# Reading a Basic Helical Face: Mutations in a Minibinder for a ParB/Srx-Family Domain

How does a small protein hold a surface that is greasy in one place and positively charged all around it? The target is the ParB/Srx family N-terminal domain-containing protein from Pelosinus baikalensis. Its site offers an oily strip, Leu41, Leu42 and Ile45, set among Lys37, Lys44, Lys47, Arg52 and Arg70. Beside them lies a polar loop with Asn32, Gln33 and His34. A binder has to cover the oil, answer the charge and satisfy the polar groups together.

All structures and binding effects here are computed by a structure-prediction model that scores the interface; none is measured.

Target sequence: MSEFTVSGVPVHCAYNDLADITTLIPNPRNPNQHPQKQIELLAKIIKSQGWRAPITVSTRSGFVVRGHGRLLAAQFLGVGQIPVDRQDYATEAEEWADLIADNRIA

Starting binder, the first template: SNSYYMSDEEIAKEVVELFKEFGKVEEFKKMTPKELEEAMYNSPMFKPLAEYLKELYGGSFEEALKKIKKYL

Computed backbone of the complex, before any changes:
């Protein structure tokens, strides 16, 4: 059984585009930290287990909204393309709310 | 490159090593799995890792947290 991959990494998530990693722009308001050791660990896990969620990109601003750590991990792995989900946000406030959202299941 | 596999146990051990590197073992050892999840999601440093692990385990992070706790 063949396994679907993008740039050698398995893809196990829905997505609506495959983006060249060099076109992805981190959100300047990203509140999270990305220590190098965490990036390296995330890269190891992703290479083994694949992409489990796409990186979310805003069509209105062009910025990454979700997945900054995964973007950095992808850069560490040296992949050329990754799965993304391009989302339309009606306003800057809606986009910002998603950028800072807590994704825990309550 | 070749296919590489990490078991749940290997992932847990690597996460604990990360906690050790940032001096969090003693603090996190005292927590329940639910408290640890909350602490990770409230930390800008660990939140991206928690989000990925939650997606990896099908939206349930509790069993992964139990394994992580085992190695603390």
């Amino acid at each position: 059984m063949s396994e679907f991959t993008v740039s050698g990494v398995p893809v196990h998530c829905a997505y609506n585009d495959l983006a060249d990693i060099t076109t992805l722009i981190p959100n300047p308001r990203n509140p999270n930290q990305h220590p190098q050791k965490q990036i390296e660990l995330l890269a190891k896990i992703i290479k083994s287990q694949g992409w489990r969620a796409p990186i979310t990109v805003s069509t209105r601003s062009g910025f990454v909204v979700r997945g900054h750590g995964r973007l950095l991990a992808a850069q560490f792995l040296g992949v050329g393309q990754i799965p993304v989900d391009r989302q339309d946000y009606a306003t800057e406030a809606e986009e910002w709310a998603d950028l800072i959202a807590d994704n825990r299941i309550a | 490159s070749n296919s590489y596999y990490m078991s749940d146990e290997e992932i847990a051990k690597e996460v604990v090593e990360l906690f050790k590197e940032f001096g969090k073992v003693e603090e996190f050892k005292k927590m329940t799995p639910k408290e640890l999840e909350e602490a990770m999601y409230n930390s800008p440093m660990f939140k991206p890792l928690a989000e990925y692990l939650k997606e990896l385990y099908g939206g349930s992070f509790e069993e992964a947290l139990k394994k992580i706790k085992k190695y603390l």

The binder meets the oily strip with residues from helices 1 and 4, while its loops reach the target's edges. Each candidate below is compared with the current template, which changes only when a candidate improves on it.

## Candidate 1: isoleucine 11 to tyrosine

Problem: Position 11 lies on binder helix 1. What happens when a compact, oily side chain becomes a larger ring with a hydroxyl?

Solution: The mutation is computed to be strongly unfavorable, and the template stays. Ile11 packs against the target's Ile45, but with Tyr11 the model finds no reliable placement, so there are no new contacts to compare. The added bulk probably suits this spot poorly.

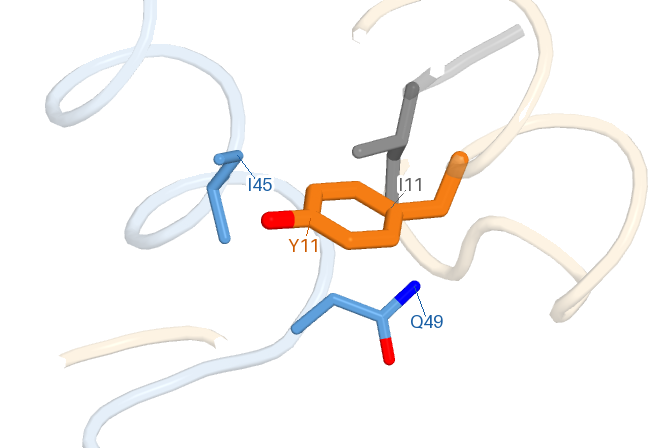
Isoleucine 11 to tyrosine, with the old side chain in gray, the new one in orange and target residues Ile45 and Gln49 in blue. These views use one predicted model apiece and draw its polar contacts as dashes; the text counts only contacts that most of the models share.

## Candidate 2: leucine 49 to tryptophan, with lysine 54 to arginine

Problem: Both positions are on binder helix 4. One mutation enlarges an oily side chain; the other keeps a positive charge. Can the helix take both?

Solution: The pair is predicted to bind far worse, so neither is kept. Leu49 packs on target Gln38 and Leu41, whereas Lys54 only grazes Asn103, Arg104 and Ile105. The model cannot settle the new complex. Tryptophan's size is the likelier difficulty, though the two mutations are not separated.

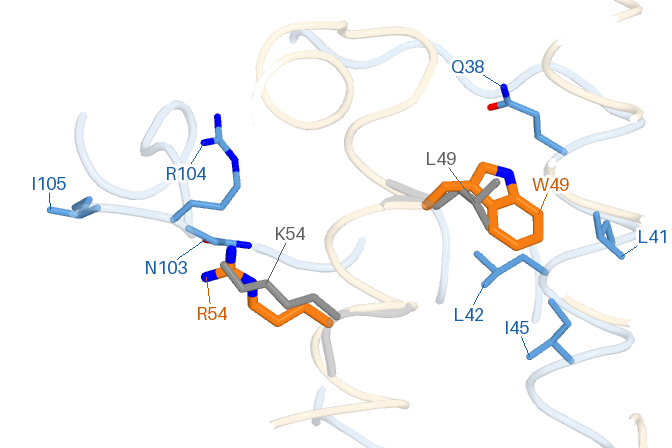
Leucine 49 to tryptophan and lysine 54 to arginine, drawn with target residues Gln38, Leu41, Leu42, Ile45, Asn103, Arg104 and Ile105.

## Candidate 3: glutamate 14 to lysine

Problem: Position 14, on helix 1, carries a negative charge. What does reversing it do beside this target?

Solution: Predicted binding is greatly reduced, and the template is unchanged. Glu14 forms a salt bridge with the target's Lys44 and packs on Leu41. Lys14 gives no dependable pose. A plausible reason is charge: lysine would meet Lys44 with repulsion instead of attraction.

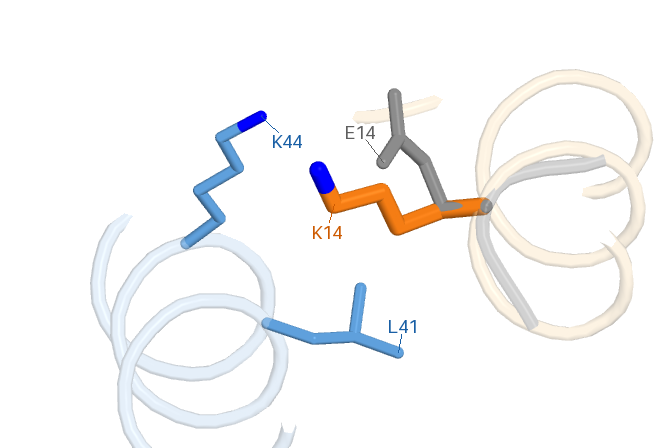
Glutamate 14 to lysine, the variant laid onto the earlier design's pose, with target residues Leu41 and Lys44.

## Candidate 4: glutamate 21 to leucine, with glutamate 38 to alanine

Problem: Position 21 is on helix 1 and position 38 on helix 3. Both lose a negative charge. Does the interface notice?

Solution: Predicted binding is essentially unchanged, and the template stays. Glu21 hardly meets target Lys37, while Leu21 packs on it. At position 38, glutamate and alanine alike make only slight contact with Arg104. Binder Pro48 loses its packing on His34, which may offset the gain at Lys37.

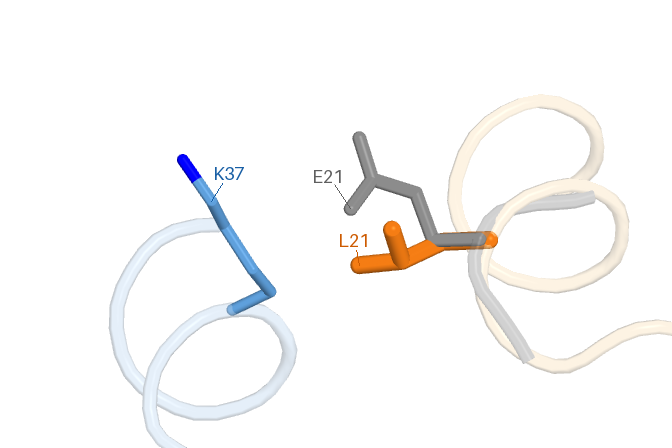
Glutamate 21 to leucine, drawn with target residue Lys37.

## Candidate 5: glutamate 21 to tyrosine, with lysine 47 to serine

Problem: Position 21 now receives an aromatic ring, and position 47, on helix 4, a short polar side chain. How does the pair fare?

Solution: The modelled interface clearly improves, so Tyr21 and Ser47 both enter the template. Tyr21 packs on target Lys37, as does neighboring Phe22, and binder Glu51 gains a salt bridge with Arg70. In exchange, Lys47's side-chain hydrogen bond to the backbone of Ala101 disappears, leaving Ser47 in light contact with Asn32 and Asn103. Packing by Pro48 on His34, Leu49 on Leu41 and Glu55 on Ala53 is also lost. An aromatic ring can sit well against a lysine, but the pair does not show which mutation helps.

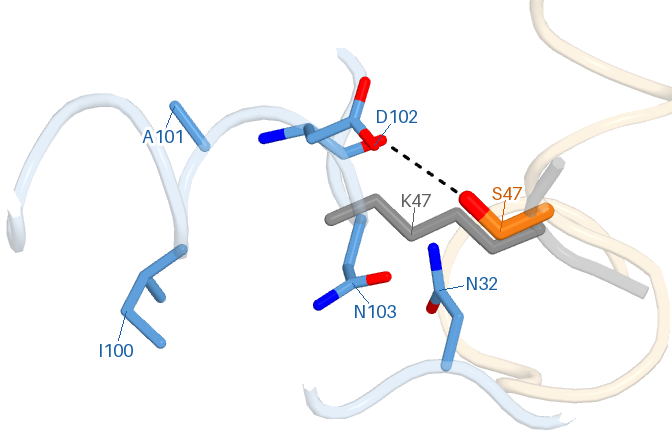
Lysine 47 to serine, drawn with target residues Asn32, Ile100, Ala101, Asp102 and Asn103.

## Candidate 6: serine 47 to leucine, with proline 48 to lysine

Problem: These neighbors open helix 4. What if one becomes oily and the other positively charged?

Solution: The pair is predicted to be highly deleterious and is dropped. In the template, Ser47 lightly touches target Asn32 and Asn103, and Pro48 packs on Asn32. With the replacements, the model offers no trustworthy arrangement. Added positive charge on an already basic face may contribute, but leucine's share is unknown.

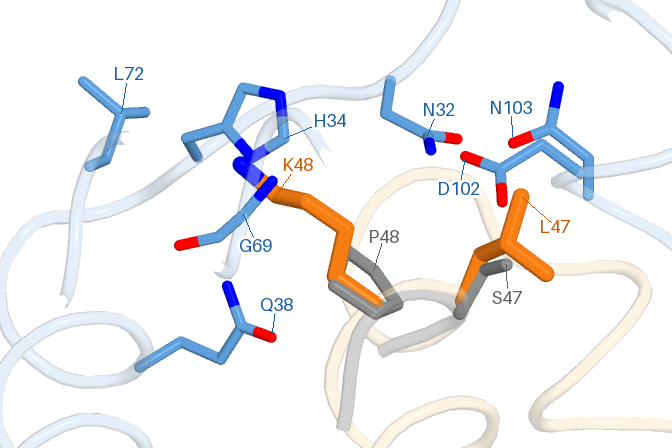
Serine 47 to leucine and proline 48 to lysine, the variant laid onto the earlier design's pose, with target residues Asn32, His34, Gln38, Gly69, Leu72, Asp102 and Asn103.

## Candidate 7: methionine 45 to proline

Problem: Position 45 is in the loop before helix 4. Does it need a long, flexible side chain?

Solution: The mutation is predicted to be neutral, and the template keeps Met45. Methionine packs on target Pro35; Pro45 only skims Gln33, Pro35 and Gln38. Pro48 gains packing on Gln38, while Phe22 loses Lys37 and Pro44 loses both its packing on Asn32 and its backbone-to-backbone hydrogen bond with Gln33. These edge contacts seem to count for little overall.

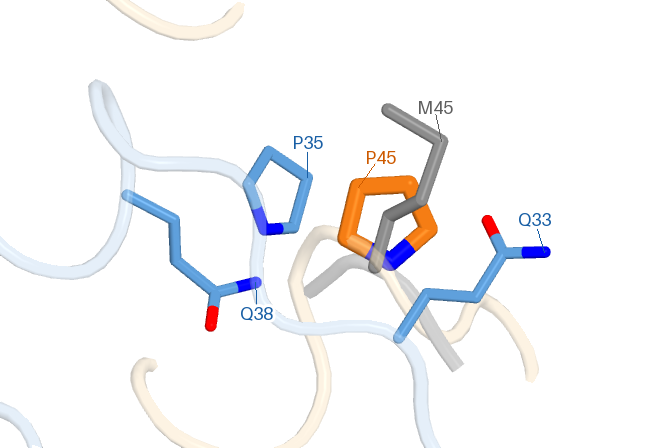
Methionine 45 to proline, drawn with target residues Gln33, Pro35 and Gln38.

## Candidate 8: tyrosine 41 to phenylalanine

Problem: On helix 3, this mutation removes a single hydroxyl and keeps the ring. Is the hydroxyl worth having?

Solution: The change is computed to be clearly favorable, and Phe41 joins the template. Tyr41 packs on target Arg104 and Ile105; Phe41 keeps only Arg104, while Glu55 regains packing on Ala53. The hydroxyl makes no hydrogen bond in the model, so losing it may cost nothing. The contacts alone do not account for the gain.

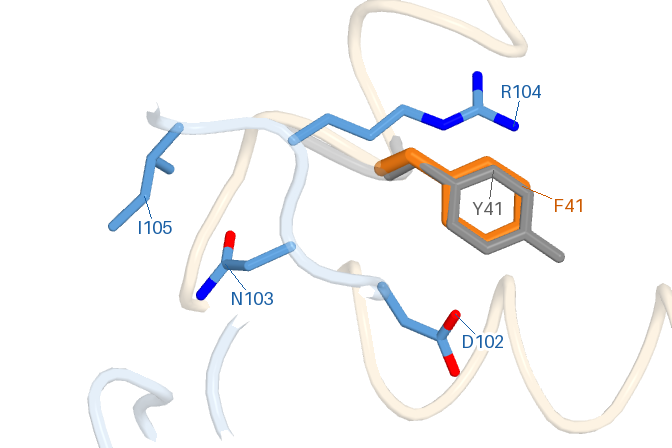
Tyrosine 41 to phenylalanine, drawn with target residues Asp102, Asn103, Arg104 and Ile105.

## Candidate 9: tyrosine 4 to tryptophan, with glutamate 51 to lysine

Problem: Position 4 lies in the binder's first loop, position 51 on helix 4. One ring grows and one charge flips. What follows?

Solution: This candidate is predicted to bind much worse, and the template stands. Tyr4 packs on target Lys47 and its backbone hydrogen-bonds to Ser48; Trp4 instead packs on Asn32, His34 and Gln38 as the whole pose shifts. Met6 and Ile11 both lose Ile45, and Pro44 loses Asn32. Glu51 has a salt bridge with Arg70 and packs on Asp102, despite their like charges, but Lys51 holds no steady contact. Losing the attraction to Arg70 may hurt, though tryptophan's effect is not isolated.

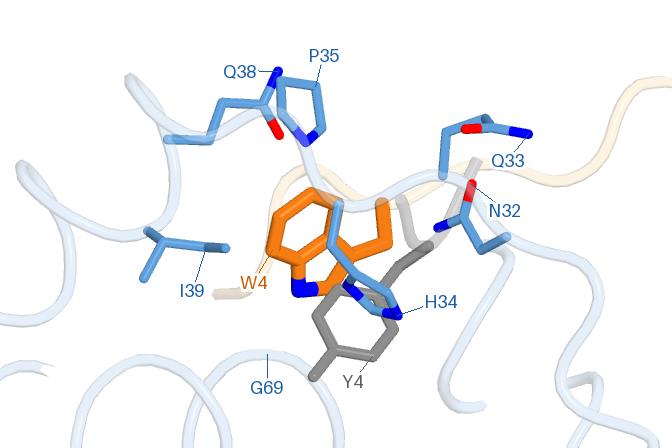
Tyrosine 4 to tryptophan, the old binder laid onto the new pose, with target residues Asn32, Gln33, His34, Pro35, Gln38, Ile39 and Gly69.

## Candidate 10: phenylalanine 41 to tyrosine, with leucine 49 to serine

Problem: The hydroxyl returns on helix 3, while helix 4 trades an oily side chain for a small polar one. What is the combined effect?

Solution: The modelled interface deteriorates severely, so Phe41 and Leu49 remain. Tyr41 packs on target Asp102 instead of Arg104, and Ser49 only brushes Gln38 and Leu41 where leucine packs on Gln38. Tyr52 gains Arg70 but loses Arg52, as does Glu55, and Met45 leaves Pro35. The drop is larger than the earlier gain from Phe41, which suggests that serine is too small and polar at position 49.

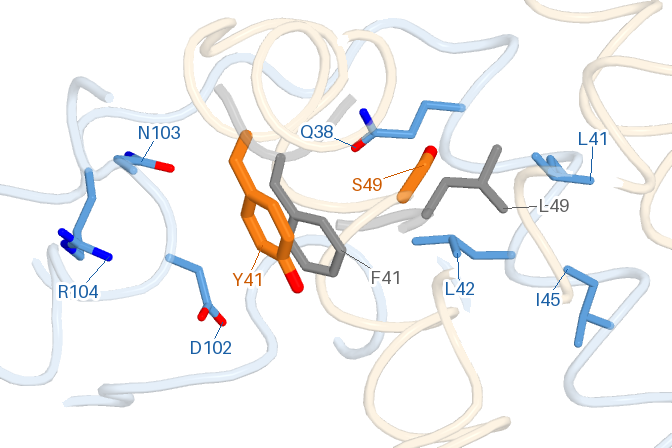
Phenylalanine 41 to tyrosine and leucine 49 to serine, drawn with target residues Gln38, Leu41, Leu42, Ile45, Asp102, Asn103 and Arg104.

## Candidate 11: proline 44 to glycine

Problem: Position 44 is in the loop leading to helix 4. Does the interface depend on proline's ring?

Solution: Hardly, it seems: predicted binding is about the same, and Pro44 stays. Proline packs on target Asn32 and shares a backbone-to-backbone hydrogen bond with Gln33, whereas Gly44 barely meets either. Pro48 also loses Asn32, and Glu55 loses Ala53. These contacts probably add little.

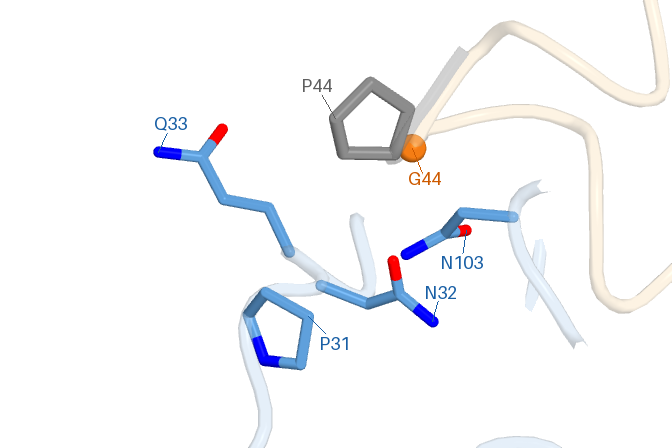
Proline 44 to glycine, drawn with target residues Pro31, Asn32, Gln33 and Asn103.

## Candidate 12: tyrosine 5 to valine

Problem: In the first loop, a large aromatic side chain becomes a small oily one. Does the target register the difference?

Solution: The mutation is predicted to be neutral, and Tyr5 remains. Tyrosine only grazes target Ser48; Val5 grazes Ser48 and Gln49. Tyr4 loses its packing on Lys47 and its backbone hydrogen bond to Ser48, yet without a net penalty. Position 5 itself probably contributes little.

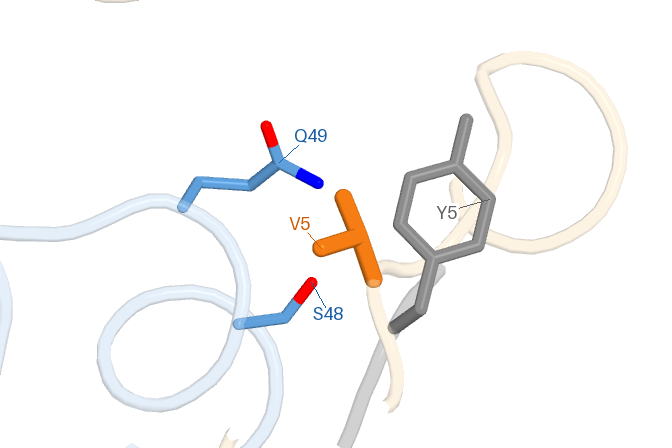
Tyrosine 5 to valine, drawn with target residues Ser48 and Gln49.

## Candidate 13: glutamate 37 to serine

Problem: A negative charge on helix 3 gives way to a small neutral side chain. How much is that charge worth?

Solution: Predicted binding is unchanged to any meaningful degree, so the template keeps Glu37. Its salt bridge with target Arg104 vanishes, and Ser37 makes no lasting contact. Phe41 gains packing on Asn103, which may compensate.

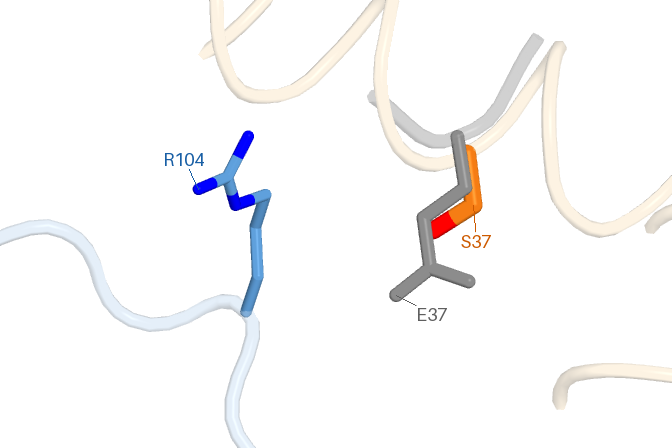
Glutamate 37 to serine, drawn with target residue Arg104.

## Candidate 14: methionine 6 to serine, with valine 15 to phenylalanine

Problem: An oily side chain in the first loop shrinks and turns polar, while one on helix 1 grows. Can one balance the other?

Solution: The pair is computed to be very unfavorable and is not kept. Met6 packs on target Lys44, Ile45 and Ser48, and its backbone hydrogen-bonds to Ser48 and Gln49; Val15 merely nears Leu41. No firm pose emerges for the pair. Serine probably cannot replace methionine's oily packing, but phenylalanine may also do harm.

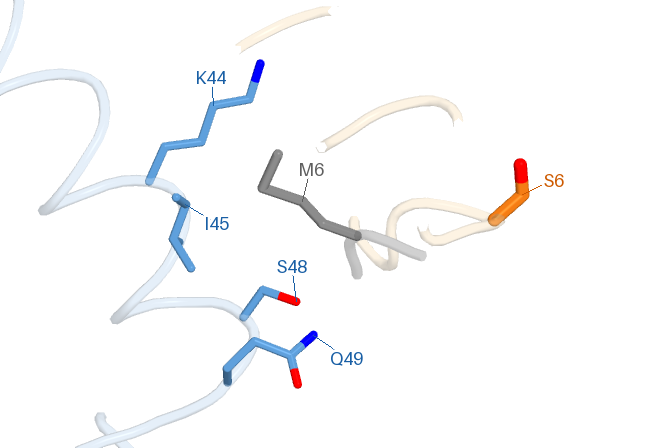
Methionine 6 to serine, the variant laid onto the earlier design's pose, with target residues Lys44, Ile45, Ser48 and Gln49.

## Candidate 15: tyrosine 4 to aspartate, with leucine 56 to phenylalanine

Problem: The first loop swaps a ring for a negative charge, and helix 4 gains a ring. Is this a good exchange?

Solution: It is predicted to be strongly deleterious, and the template is unchanged. Asp4 keeps the backbone hydrogen bond to target Ser48 but loses tyrosine's packing on Lys47. Phe56 adds Ile45 to leucine's contacts with Gln49 and Arg52. Elsewhere, Tyr5 gains Gln49, Leu49 gains a backbone hydrogen bond to Gln38, and Tyr52 gains Arg70. However, Tyr52 loses Arg52 and its side-chain hydrogen bond to the backbone of Gly50, and Pro44 loses Asn32. The disturbance around Tyr52 may explain the result, but neither mutation can be singled out.

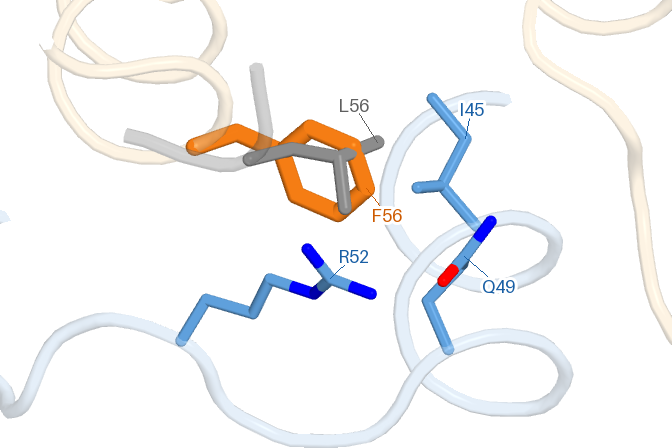
Leucine 56 to phenylalanine, drawn with target residues Ile45, Gln49 and Arg52.

## Candidate 16: proline 48 to aspartate

Problem: At the start of helix 4, a rigid, nonpolar residue becomes a negatively charged one. How does the polar edge of the target respond?

Solution: The mutation is predicted to be clearly beneficial, and Asp48 enters the template. Pro48 packs on target Asn32. Asp48's side chain hydrogen-bonds to His34 and Gln38, its backbone also bonds to Gln38, and it packs on Gln38 and Gly69. The backbones of Pro44, Ser47 and Leu49 gain hydrogen bonds to Gln38 too. Pro44 gives up its contacts with Asn32 and Gln33, and Met45 gives up Pro35. A polar, charged side chain likely suits these polar partners better than proline.

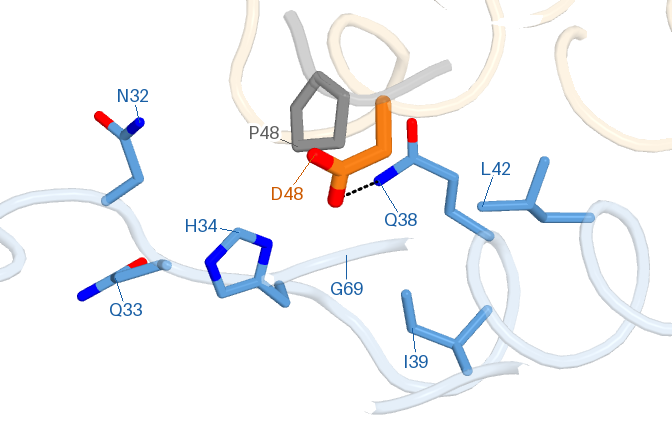
Proline 48 to aspartate, drawn with target residues Asn32, Gln33, His34, Gln38, Ile39, Leu42 and Gly69.

## Candidate 17: methionine 6 to isoleucine, with leucine 49 to arginine

Problem: The first loop keeps an oily side chain of another shape, while helix 4 gains a long, positive one. Does the site accept them?

Solution: The pair is predicted to bind far worse, and both originals stay. Met6 packs on target Lys44, Ile45 and Ser48, with backbone hydrogen bonds to Ser48 and Gln49. Leu49 packs on Gln38 and bonds to it through its backbone. The variant yields no convincing pose. Arginine's charge on this basic face is a likely problem, but the pair leaves isoleucine's part open.

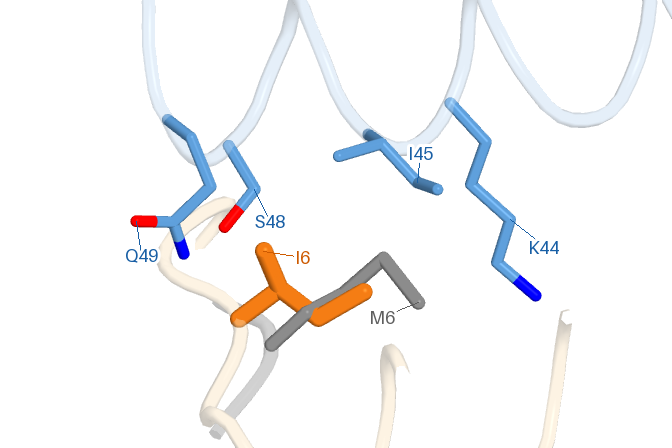
Methionine 6 to isoleucine, the variant laid onto the earlier design's pose, with target residues Lys44, Ile45, Ser48 and Gln49.

## Candidate 18: tyrosine 5 to isoleucine, with leucine 56 to phenylalanine

Problem: A loop ring becomes a branched oily side chain, and an oily side chain on helix 4 becomes a ring. What is the net effect?

Solution: Predicted binding is sharply reduced, and the template holds. Ile5 still only skims the target, at Ser48 and Gln49, and Phe56 packs on Gln49 and Arg52 just as leucine does. The change shows elsewhere: Pro44, Ser47 and Asp48 lose their backbone hydrogen bonds to Gln38. Pro44 regains its backbone pairing with Gln33, Ser47 hydrogen-bonds to Asn32, and Asp48's side chain bonds to the backbone of Gly69. The direct contacts do not explain so large a loss.

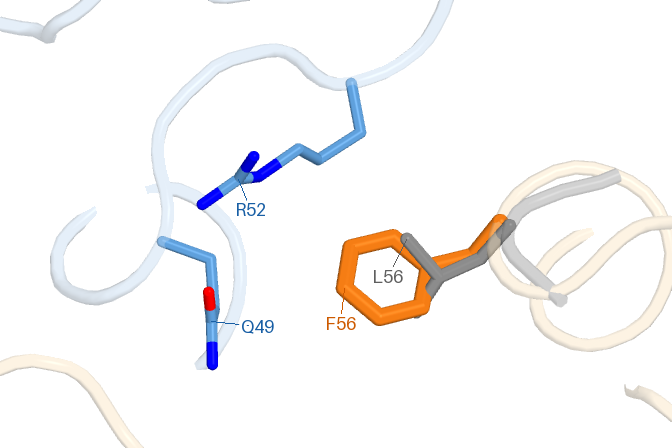
Leucine 56 to phenylalanine, the old binder laid onto the new pose, with target residues Gln49 and Arg52.

## The best design

The best design is the template after proline 48 to aspartate. It carries Tyr21, Phe41, Ser47 and Asp48, and is predicted to bind far better than the starting binder.

Final sequence: SNSYYMSDEEIAKEVVELFKYFGKVEEFKKMTPKELEEAMFNSPMFSDLAEYLKELYGGSFEEALKKIKKYL

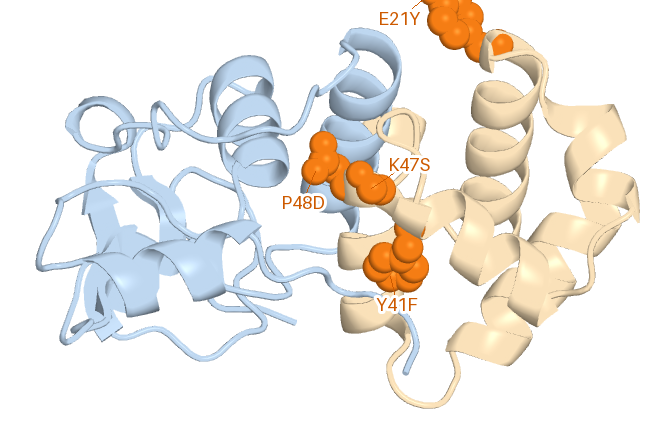
The whole final complex, with the target in pale blue, the binder in pale orange and the side chains that differ from the start as orange spheres.

## What this target wants from a binder

The predictions favor oily side chains of the right size over the strip around Leu41 and Ile45. Ile11 is the clearest case, since tyrosine alone is heavily penalized there. Leu49 looks equally demanding: tryptophan, serine and arginine all accompany large losses, though always with a second mutation. Met6 and Leu56 are also best left alone, with the same doubt.

Around the strip, the predictions favor negative charge facing the target's lysines and arginines. Glu14, opposite Lys44, should not become lysine, and Glu51, opposite Arg70, is probably worth keeping. Not every such charge matters, since Glu37 can become serine at no predicted cost.

Aromatic rings have their places. Phenylalanine is favored over tyrosine at position 41, tyrosine at position 21 belongs to a helpful pair, and Tyr4 is best kept because its tested replacements fall in poor pairs. At position 48, aspartate is favored beside His34 and Gln38, while lysine appears only in a failing pair.

The loop tolerates glycine at 44 and proline at 45, and position 5 accepts valine, so these sites offer little to gain from the changes tried. What to avoid, above all, is added positive charge on this basic face, and bulk or polarity where a compact oily side chain already fits.